The surface that the binder covers on its target, the ribosome maturation factor RimM from Nitrospirota, is built from neighbouring strands and the loops that connect and flank them. It is a mixed surface: greasy side chains lie close to acidic ones, and several loops offer exposed backbone.

Target sequence: MSVAYVEVGRLLKPHGLKGEIKAVLDMAFSDMETFFIERAGTVEPVRVNSIRDGTNSLIVQLSGIETPERAQEYAGALIKIDENDLPVLSEGHYYHHEIIGLEVITTTGERVGIVTDILDVKSNDVYVVEGGDGKEHLIPAIADVIKEINIKEGTITIEVMEGLLQG

On the strands, V121, V126, L138 and P140 supply the greasy patches, while D117 and E136 supply negative charge. Around them lie the loop residues S123, I142, A143 and D144, and further along M161, G163 and L164. A good partner has to satisfy both characters at once, covering the hydrophobic patches without burying a charge that has no partner.

The binder is a 78-residue minibinder made of helices. The parent sequence at the outset had no confidently predicted placement on the target, so its contacts could not be read.

Starting binder sequence: SSKDILQDLLILFILIMLRKENPKIKSKDLKDKAEKLAKEFMKEYSEEETKKKMHEIFGISEEDIDSYIKEMEKRRKQ

Structure prediction before any mutation:
Amino acid sequence: MSVAYVEVGRLLKPHGLKGEIKAVLDMAFSDMETFFIERAGTVEPVRVNSIRDGTNSLIVQLSGIETPERAQEYAGALIKIDENDLPVLSEGHYYHHEIIGLEVITTTGERVGIVTDILDVKSNDVYVVEGGDGKEHLIPAIADVIKEINIKEGTITIEVMEGLLQG
Amino acid sequence: SSKDILQDLLILFILIMLRKENPKIKSKDLKDKAEKLAKEFMKEYSEEETKKKMHEIFGISEEDIDSYIKEMEKRRKQ
Repeated sequence: MSVAYVEVGRLLKPHGLKGEIKAVLDMAFSDMETFFIERAGTVEPVRVNSIRDGTNSLIVQLSGIETPERAQEYAGALIKIDENDLPVLSEGHYYHHEIIGLEVITTTGERVGIVTDILDVKSNDVYVVEGGDGKEHLIPAIADVIKEINIKEGTITIEVMEGLLQG
Repeated sequence: SSKDILQDLLILFILIMLRKENPKIKSKDLKDKAEKLAKEFMKEYSEEETKKKMHEIFGISEEDIDSYIKEMEKRRKQ
């Protein structure tokens, strides 16, 4: 029976001496007990001991990875979840992997740019949108701003509020 | 608390303002700066004064601020 996996993050580099690893990961997964780690073309389940905030990334401790040498073997690996185990999100919330790469347009059809990153401001995310002019626009993910997210079409429609966009 | 949520909203609007003033600084560095500024601001001003200042500086109405706070409080109670 095949299992469909959804990419939800990436392991970066080792952190510290006890086998912790920096990670890019949506906070929706902070309570997951198991990840599927893809490296070198294979996918393996790995139990999660802890996930905590670091300076510029999350820091994960995975079962059986207790040294920096072992942690280095996982550098660059993809973090995946069984499709059937994805947490149910409340209305209007999306996984970060669903948002990165979407094109942001205004309700009047003007193109703003592409989502390249998401900032976690505790109560709300902020989408970092890089425009064709090279400027970064910071778009708060609140209902008055975000009018539609259309994953299939690859777009986010926003209403321009005074002070949100430059240029 | 409602104060914590208001602080998060203030961080959001300061972050947007700082991006306009600092187009080339990395967004994560702006976030750290916005968090520090919001915390210091709310040490000096009451919640009510903060809402009025946010209206004056960012143009967001106090009614919209209150609506956002109520919605965020509901999401925290799950």

All structures and effects described here were computed by a prediction model, and none has been confirmed by experiment.

The first candidate carried K20L, a substitution in helix 1 of the binder. The affinity conferred by K20L was predicted to trail that of the parent sequence, which was kept. Leucine replaced a long, positively charged side chain with a shorter, greasy one. Neither version was placed reliably, so no contact explains the drop; the loss of positive charge is one possible reason.

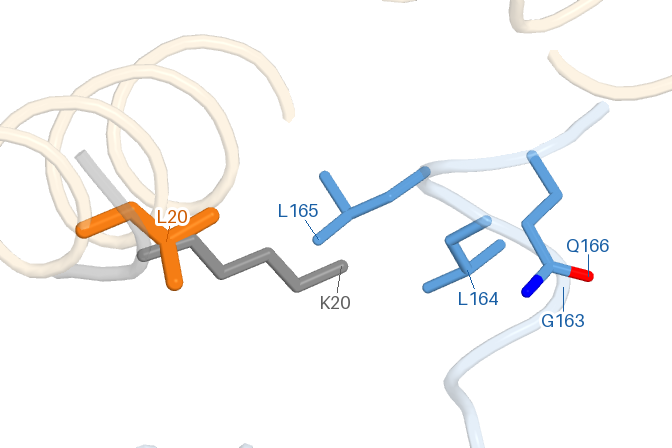
K20L in close-up near target residues G163, L164, L165 and Q166, with the old side chain in gray, the new one in orange and the target's residues in blue. Here and below, any dashes link polar atoms that lie close in one sampled model; the text counts only contacts that most of the models share.

The next candidate carried R19W, one position earlier in helix 1. What happened to predicted binding with R19W was that it went down, and the parent sequence stayed in place. Tryptophan is large and aromatic and lacks arginine's positive charge. With no dependable pose before or after, the contacts are silent, but losing a charge close to an acidic stretch of the target may have hurt.

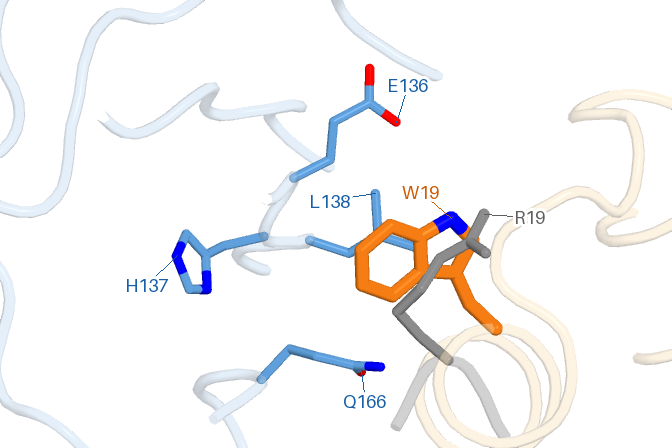
R19W in close-up, with target residues E136, H137, L138 and Q166.

Position 20 was then revisited with K20M. As a result of K20M, predicted affinity decreased, and the parent sequence was retained. Methionine is closer to lysine in length than leucine is, but it is also uncharged. Although the interface could not be read in either state, the two results together hint that the charge at position 20 mattered more than the length.

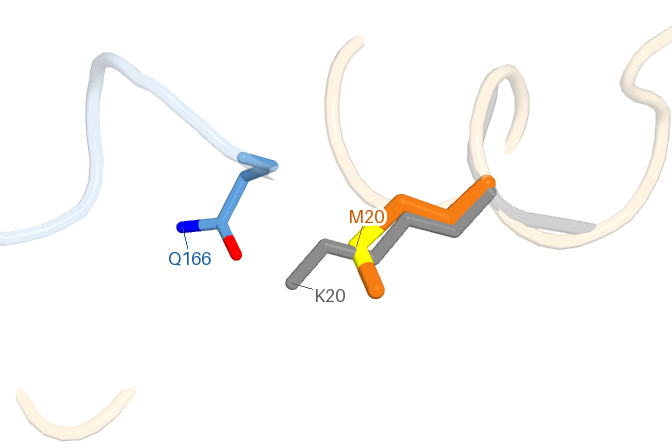
K20M in close-up beside target residue Q166, with the old binder laid onto the new pose.

R19E reversed the charge at position 19 of the binder. The candidate bearing R19E was predicted to engage the target less tightly than the parent sequence did, so it was set aside. Again neither pose was trustworthy. A likely reason is repulsion, since glutamate would bring negative charge towards a region that already holds the target's E136.

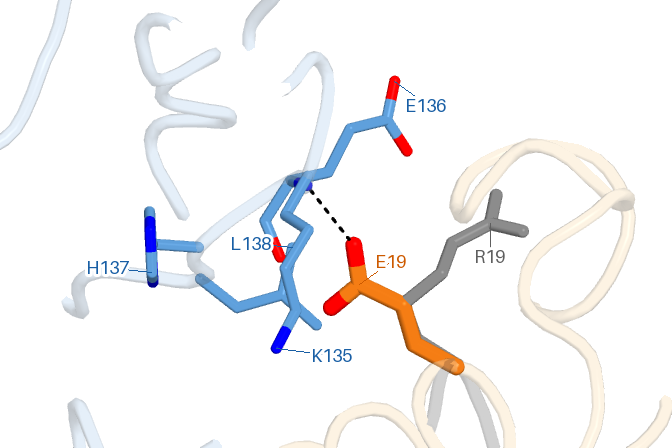
R19E in close-up, with target residues K135, E136, H137 and L138 and the old binder laid onto the new pose.

F58E fell in helix 3. Under F58E, predicted affinity for the target went down, and the parent sequence was kept. A bulky aromatic ring gave way to a charged side chain, and no target contact could be assigned to either. The substitution may have disturbed packing among the binder's own helices, where a phenylalanine often sits, but the contacts cannot confirm that.

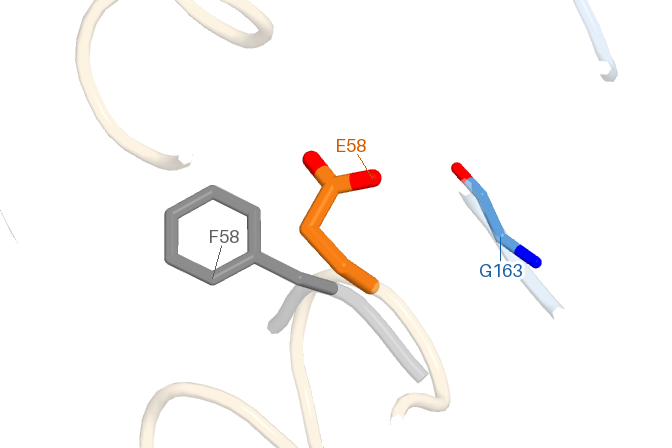
F58E in close-up near target residue G163, with the old binder laid onto the new pose.

Q78S altered the last residue of the binder, in the loose tail after helix 4. The affinity conferred by Q78S was predicted to be about equal to that of the parent sequence, which was not replaced. One small polar group took the place of a longer one. No reliable contact was seen with either, and a flexible chain end would be expected to tolerate such an exchange.

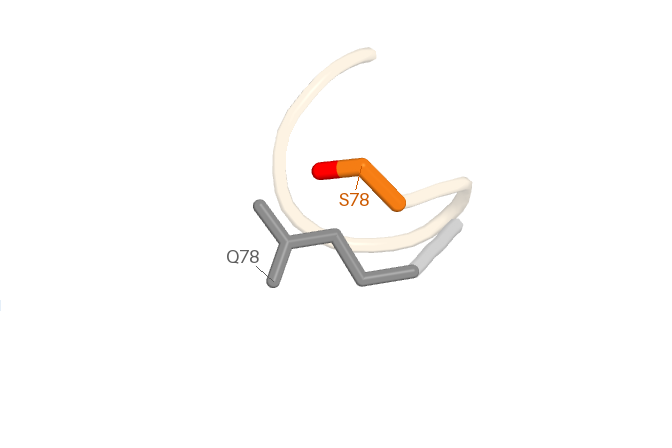
Q78S in close-up at the end of the binder chain, with the old binder laid onto the new pose and no target residue close enough to draw.

S27I placed a greasy, branched side chain in helix 2, where a small polar one had been. What happened to predicted binding with S27I was that it stayed roughly put, and the parent sequence was unchanged. Without a confident pose for either version, there is no contact to show whether the extra bulk met the target or pointed away from it.

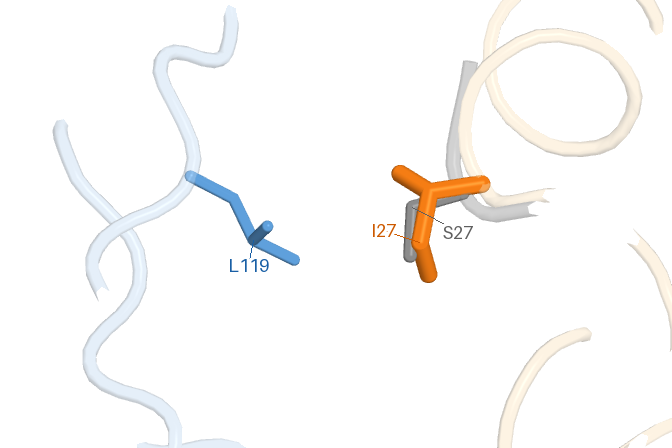
S27I in close-up near target residue L119, with the old binder laid onto the new pose.

Y68W exchanged one aromatic residue for a larger one in helix 4. As a result of Y68W, predicted affinity increased, and the candidate became the new parent sequence. Y68 had offered no readable contact, whereas W68 was modelled packing against the target's I142, D144 and M161 and hydrogen bonding to D144. The likely benefit is that tryptophan offers a broad greasy face and can still form a hydrogen bond, which suits a spot where hydrophobic and acidic residues meet.

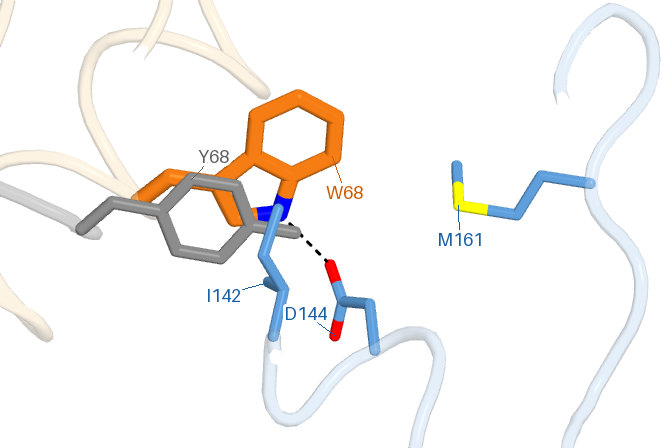
Y68W in close-up, with target residues I142, D144 and M161.

R76H lay further along helix 4. The candidate bearing R76H was predicted to engage the target about as tightly as the parent sequence did, so the parent was kept. R76 had made no lasting contact, and H76 came only fleetingly near the target's S123. A side chain with so little at the interface to lose or gain would be expected to matter little.

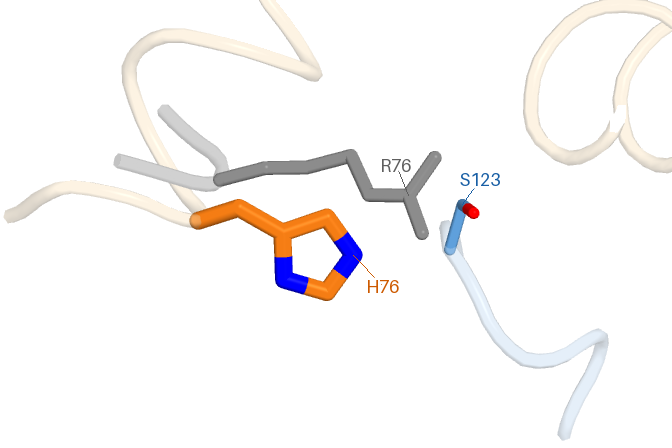
R76H in close-up, with target residue S123.

I16R put a long, charged side chain into the part of helix 1 that faces the target. Under I16R, predicted affinity went down, and the parent sequence was retained. I16 had packed on the target's P140. R16 instead rested against L138, and its side chain hydrogen bonded to the backbone of L138 and L164. The whole binder shifted as well: S27 gained a hydrogen bond to D117 and W68 gained packing on G163 and L164, but D8 lost its packing on S123 and its hydrogen bond to that residue's backbone, and L12 lost its packing on V121. The new contacts probably did not repay those lost ones.

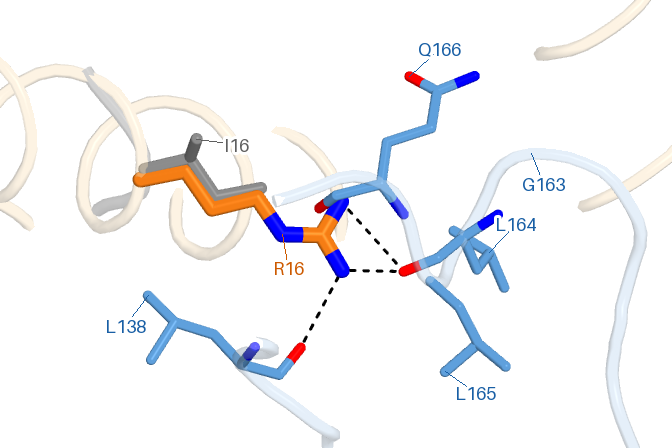
I16R in close-up, with target residues L138, G163, L164, L165 and Q166 and the old binder laid onto the new pose.

E71I replaced an acid in helix 4 with a greasy residue. The affinity conferred by E71I was predicted to trail that of the parent sequence by a wide margin, and the parent was kept. The side chain of E71 had hydrogen bonded to the backbone of the target's A143 while packing on the same residue. With I71 no reliable placement remained. Isoleucine's side chain cannot hydrogen bond, which probably cost the binder an anchor.

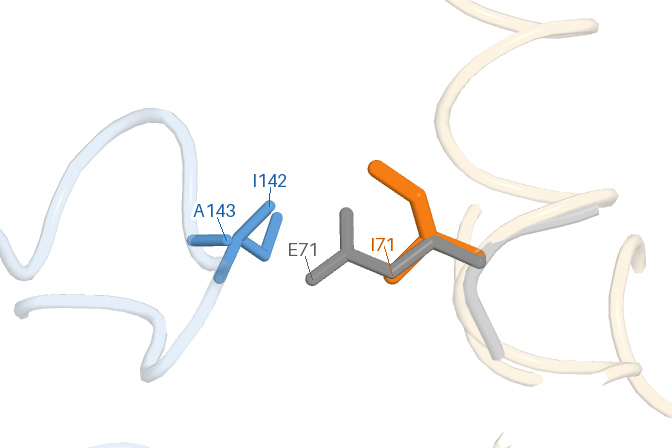
E71I in close-up, with target residues I142 and A143 and the variant laid onto the earlier design's pose.

D8Q was a subtler substitution, near the start of helix 1. What happened to predicted binding with D8Q was that it went down, leaving the parent sequence in place. D8 had packed on V121 and S123 and hydrogen bonded to both the side chain and the backbone of S123. With Q8, none of this could be seen with confidence. Glutamine can still hydrogen bond, so the likelier cause is its greater length or its missing negative charge.

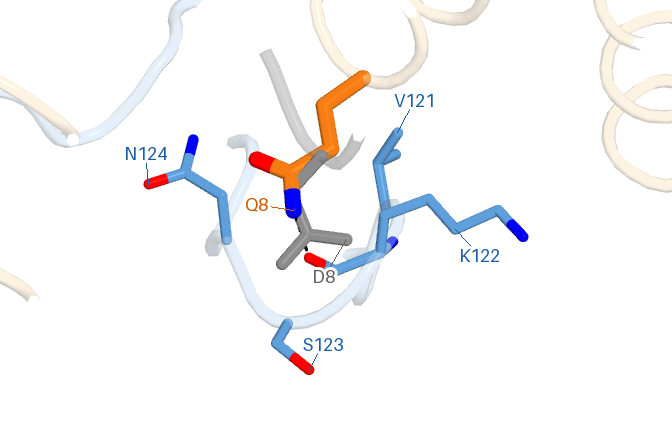
D8Q in close-up, with target residues V121, K122, S123 and N124.

R19K kept the positive charge at position 19 but changed the side chain that carries it. As a result of R19K, predicted affinity increased, and the candidate became the parent sequence. R19 had formed a salt bridge with the target's E136 and packed on L138; K19 kept the salt bridge and packed on E136 itself. Nearby, S27 gained a backbone hydrogen bond to E136 and packing on L138, and the side chain of R75 gained a hydrogen bond to the backbone of A141. In exchange, L12 lost V121, I16 lost P140 and S27 lost L119. Lysine's slimmer end group may have let the neighbours settle closer, though the mixed gains and losses leave this uncertain.

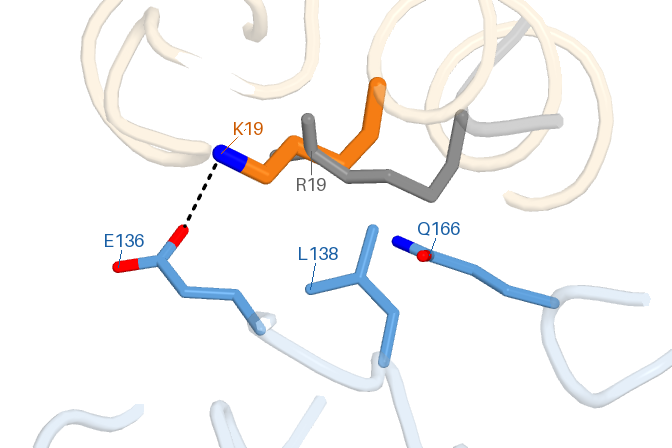
R19K in close-up, with target residues E136, L138 and Q166.

L12I exchanged two greasy side chains of equal size but different shape in helix 1. The candidate bearing L12I was predicted to engage the target more tightly than the parent sequence did, and it took over that role. L12 had packed on V126 and P140; I12 held both and added V121, while I16 regained its packing on P140. Isoleucine, which branches closer to the helix, probably filled this greasy patch more fully.

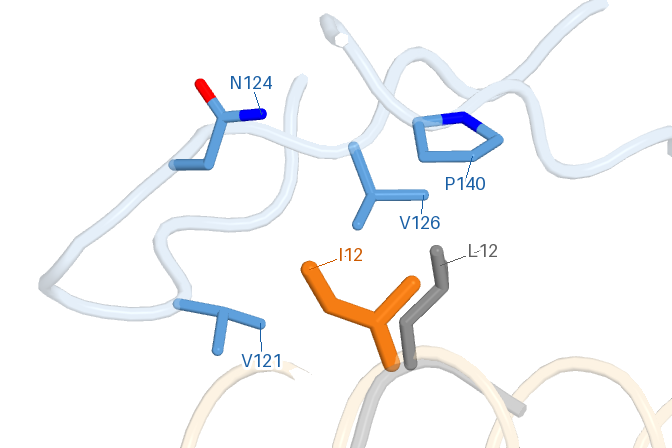
L12I in close-up, with target residues V121, N124, V126 and P140.

D4E lengthened an acidic side chain near the beginning of helix 1. Under D4E, predicted affinity for the target held roughly steady, and the parent sequence was not replaced. D4 had only grazed the target's N56, and E4 only grazed S123. The charge was the same and neither contact was firm, so little change would be expected.

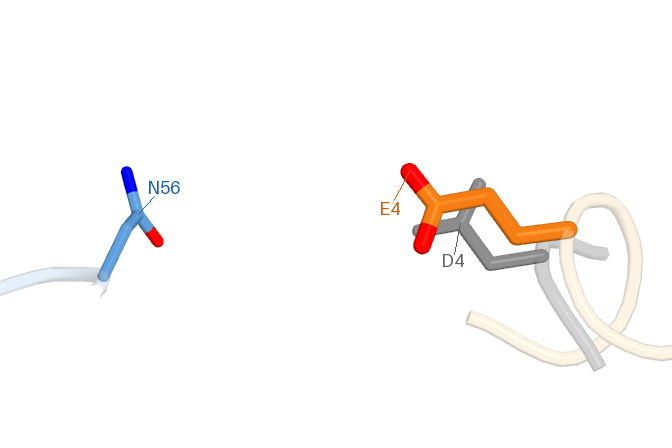
D4E in close-up, with target residue N56.

K77N removed a positive charge close to the end of helix 4. The affinity conferred by K77N was predicted to be about equal to that of the parent sequence, which was kept. Neither K77 nor N77 held any lasting contact with the target, so the position probably lies outside the working interface.

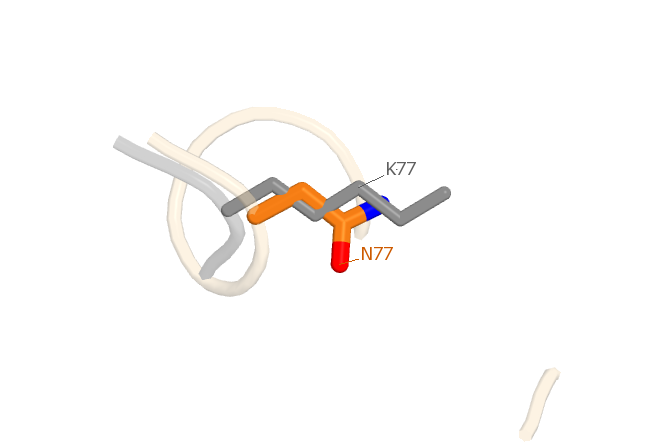
K77N in close-up, with no target residue close enough to draw.

S67R added a long, positively charged side chain next to W68 in helix 4. What happened to predicted binding with S67R was that it stayed about where it was, and the parent sequence remained. S67 had made no steady contact, while R67 formed a salt bridge with the target's D144. The contacts do not explain why this brought no gain; a salt bridge exposed to water often adds little, which may be the case here.

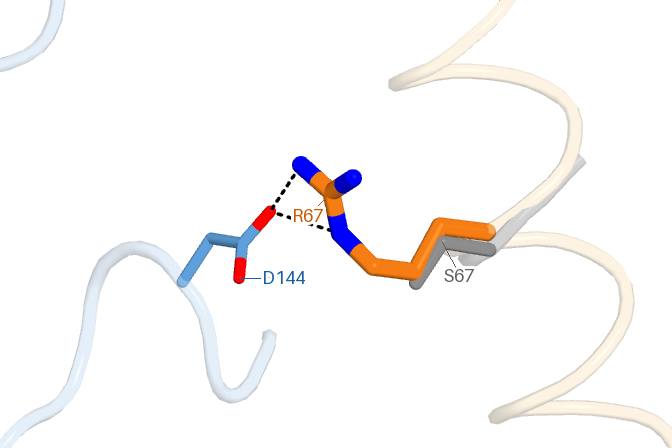
S67R in close-up, with target residue D144.

K19W tested tryptophan at position 19 once more, now in place of lysine. As a result of K19W, predicted affinity decreased sharply, and the parent sequence was kept. K19 had packed on E136 and L138 and formed a salt bridge with E136; with W19 no dependable pose was left. Tryptophan cannot supply the positive charge that E136 appears to favor, which also fits the earlier result with R19W.

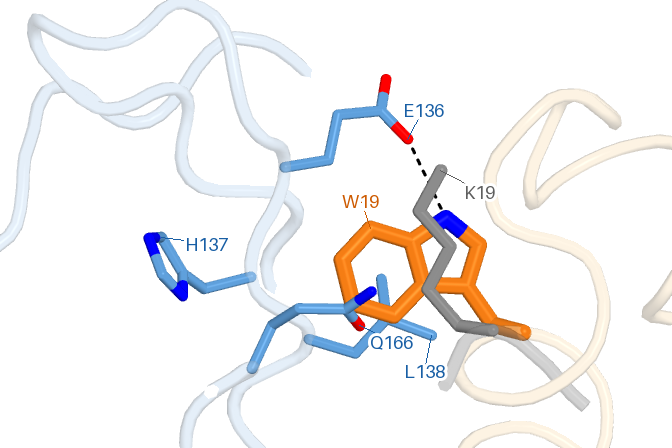
K19W in close-up, with target residues E136, H137, L138 and Q166.

The best design was therefore the parent sequence carrying Y68W/R19K/L12I. It was predicted to bind far better than the starting sequence, through an interface modelled with confidence.

Final binder sequence: SSKDILQDLLIIFILIMLKKENPKIKSKDLKDKAEKLAKEFMKEYSEEETKKKMHEIFGISEEDIDSWIKEMEKRRKQ

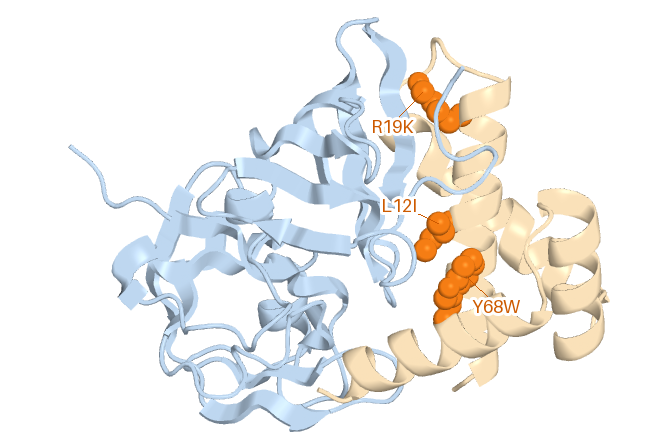
The whole final complex, with the target in pale blue, the binder in pale orange and the side chains that differ from the start as orange spheres.

What this target wants, as far as the predictions go, is a greasy ridge flanked by well-placed polar anchors. Along helix 1 of the binder, I11, I12, L15 and I16 covered V121, V126, L138 and P140. The predictions favor branched, greasy side chains at positions 12 and 16, and they disfavored arginine at 16 even though it found hydrogen bonds of its own.

Position 19 calls for a positive charge facing E136. Lysine was favored over arginine, while glutamate and tryptophan both fared worse. Position 20 also seems to prefer lysine, whose side chain in the final model hydrogen bonded to the backbone of G163; leucine and methionine were both disfavored, though without readable poses.

Two acids are worth keeping. D8 gripped S123, and E71 held the backbone of A143; glutamine at 8 was predicted to weaken binding, and isoleucine at 71 to weaken it severely. At position 68, a large aromatic that can also hydrogen bond suits the pocket of I142, D144 and M161. Other final contacts, such as K26 and S27 with E136, K31 with the backbone of D120, and R75 with N124, look useful but were not isolated by any substitution that could be read clearly.

The predictions advise against removing a charge or hydrogen bond that already has a partner, and against placing negative charge near E136 or D144. D64 of the binder already sits close to D144 with the same charge, an untested spot that may merit attention. They also suggest expecting little from the fringe: substitutions at positions 4, 76, 77 and 78 changed almost nothing, and even a new salt bridge from position 67 brought no predicted gain.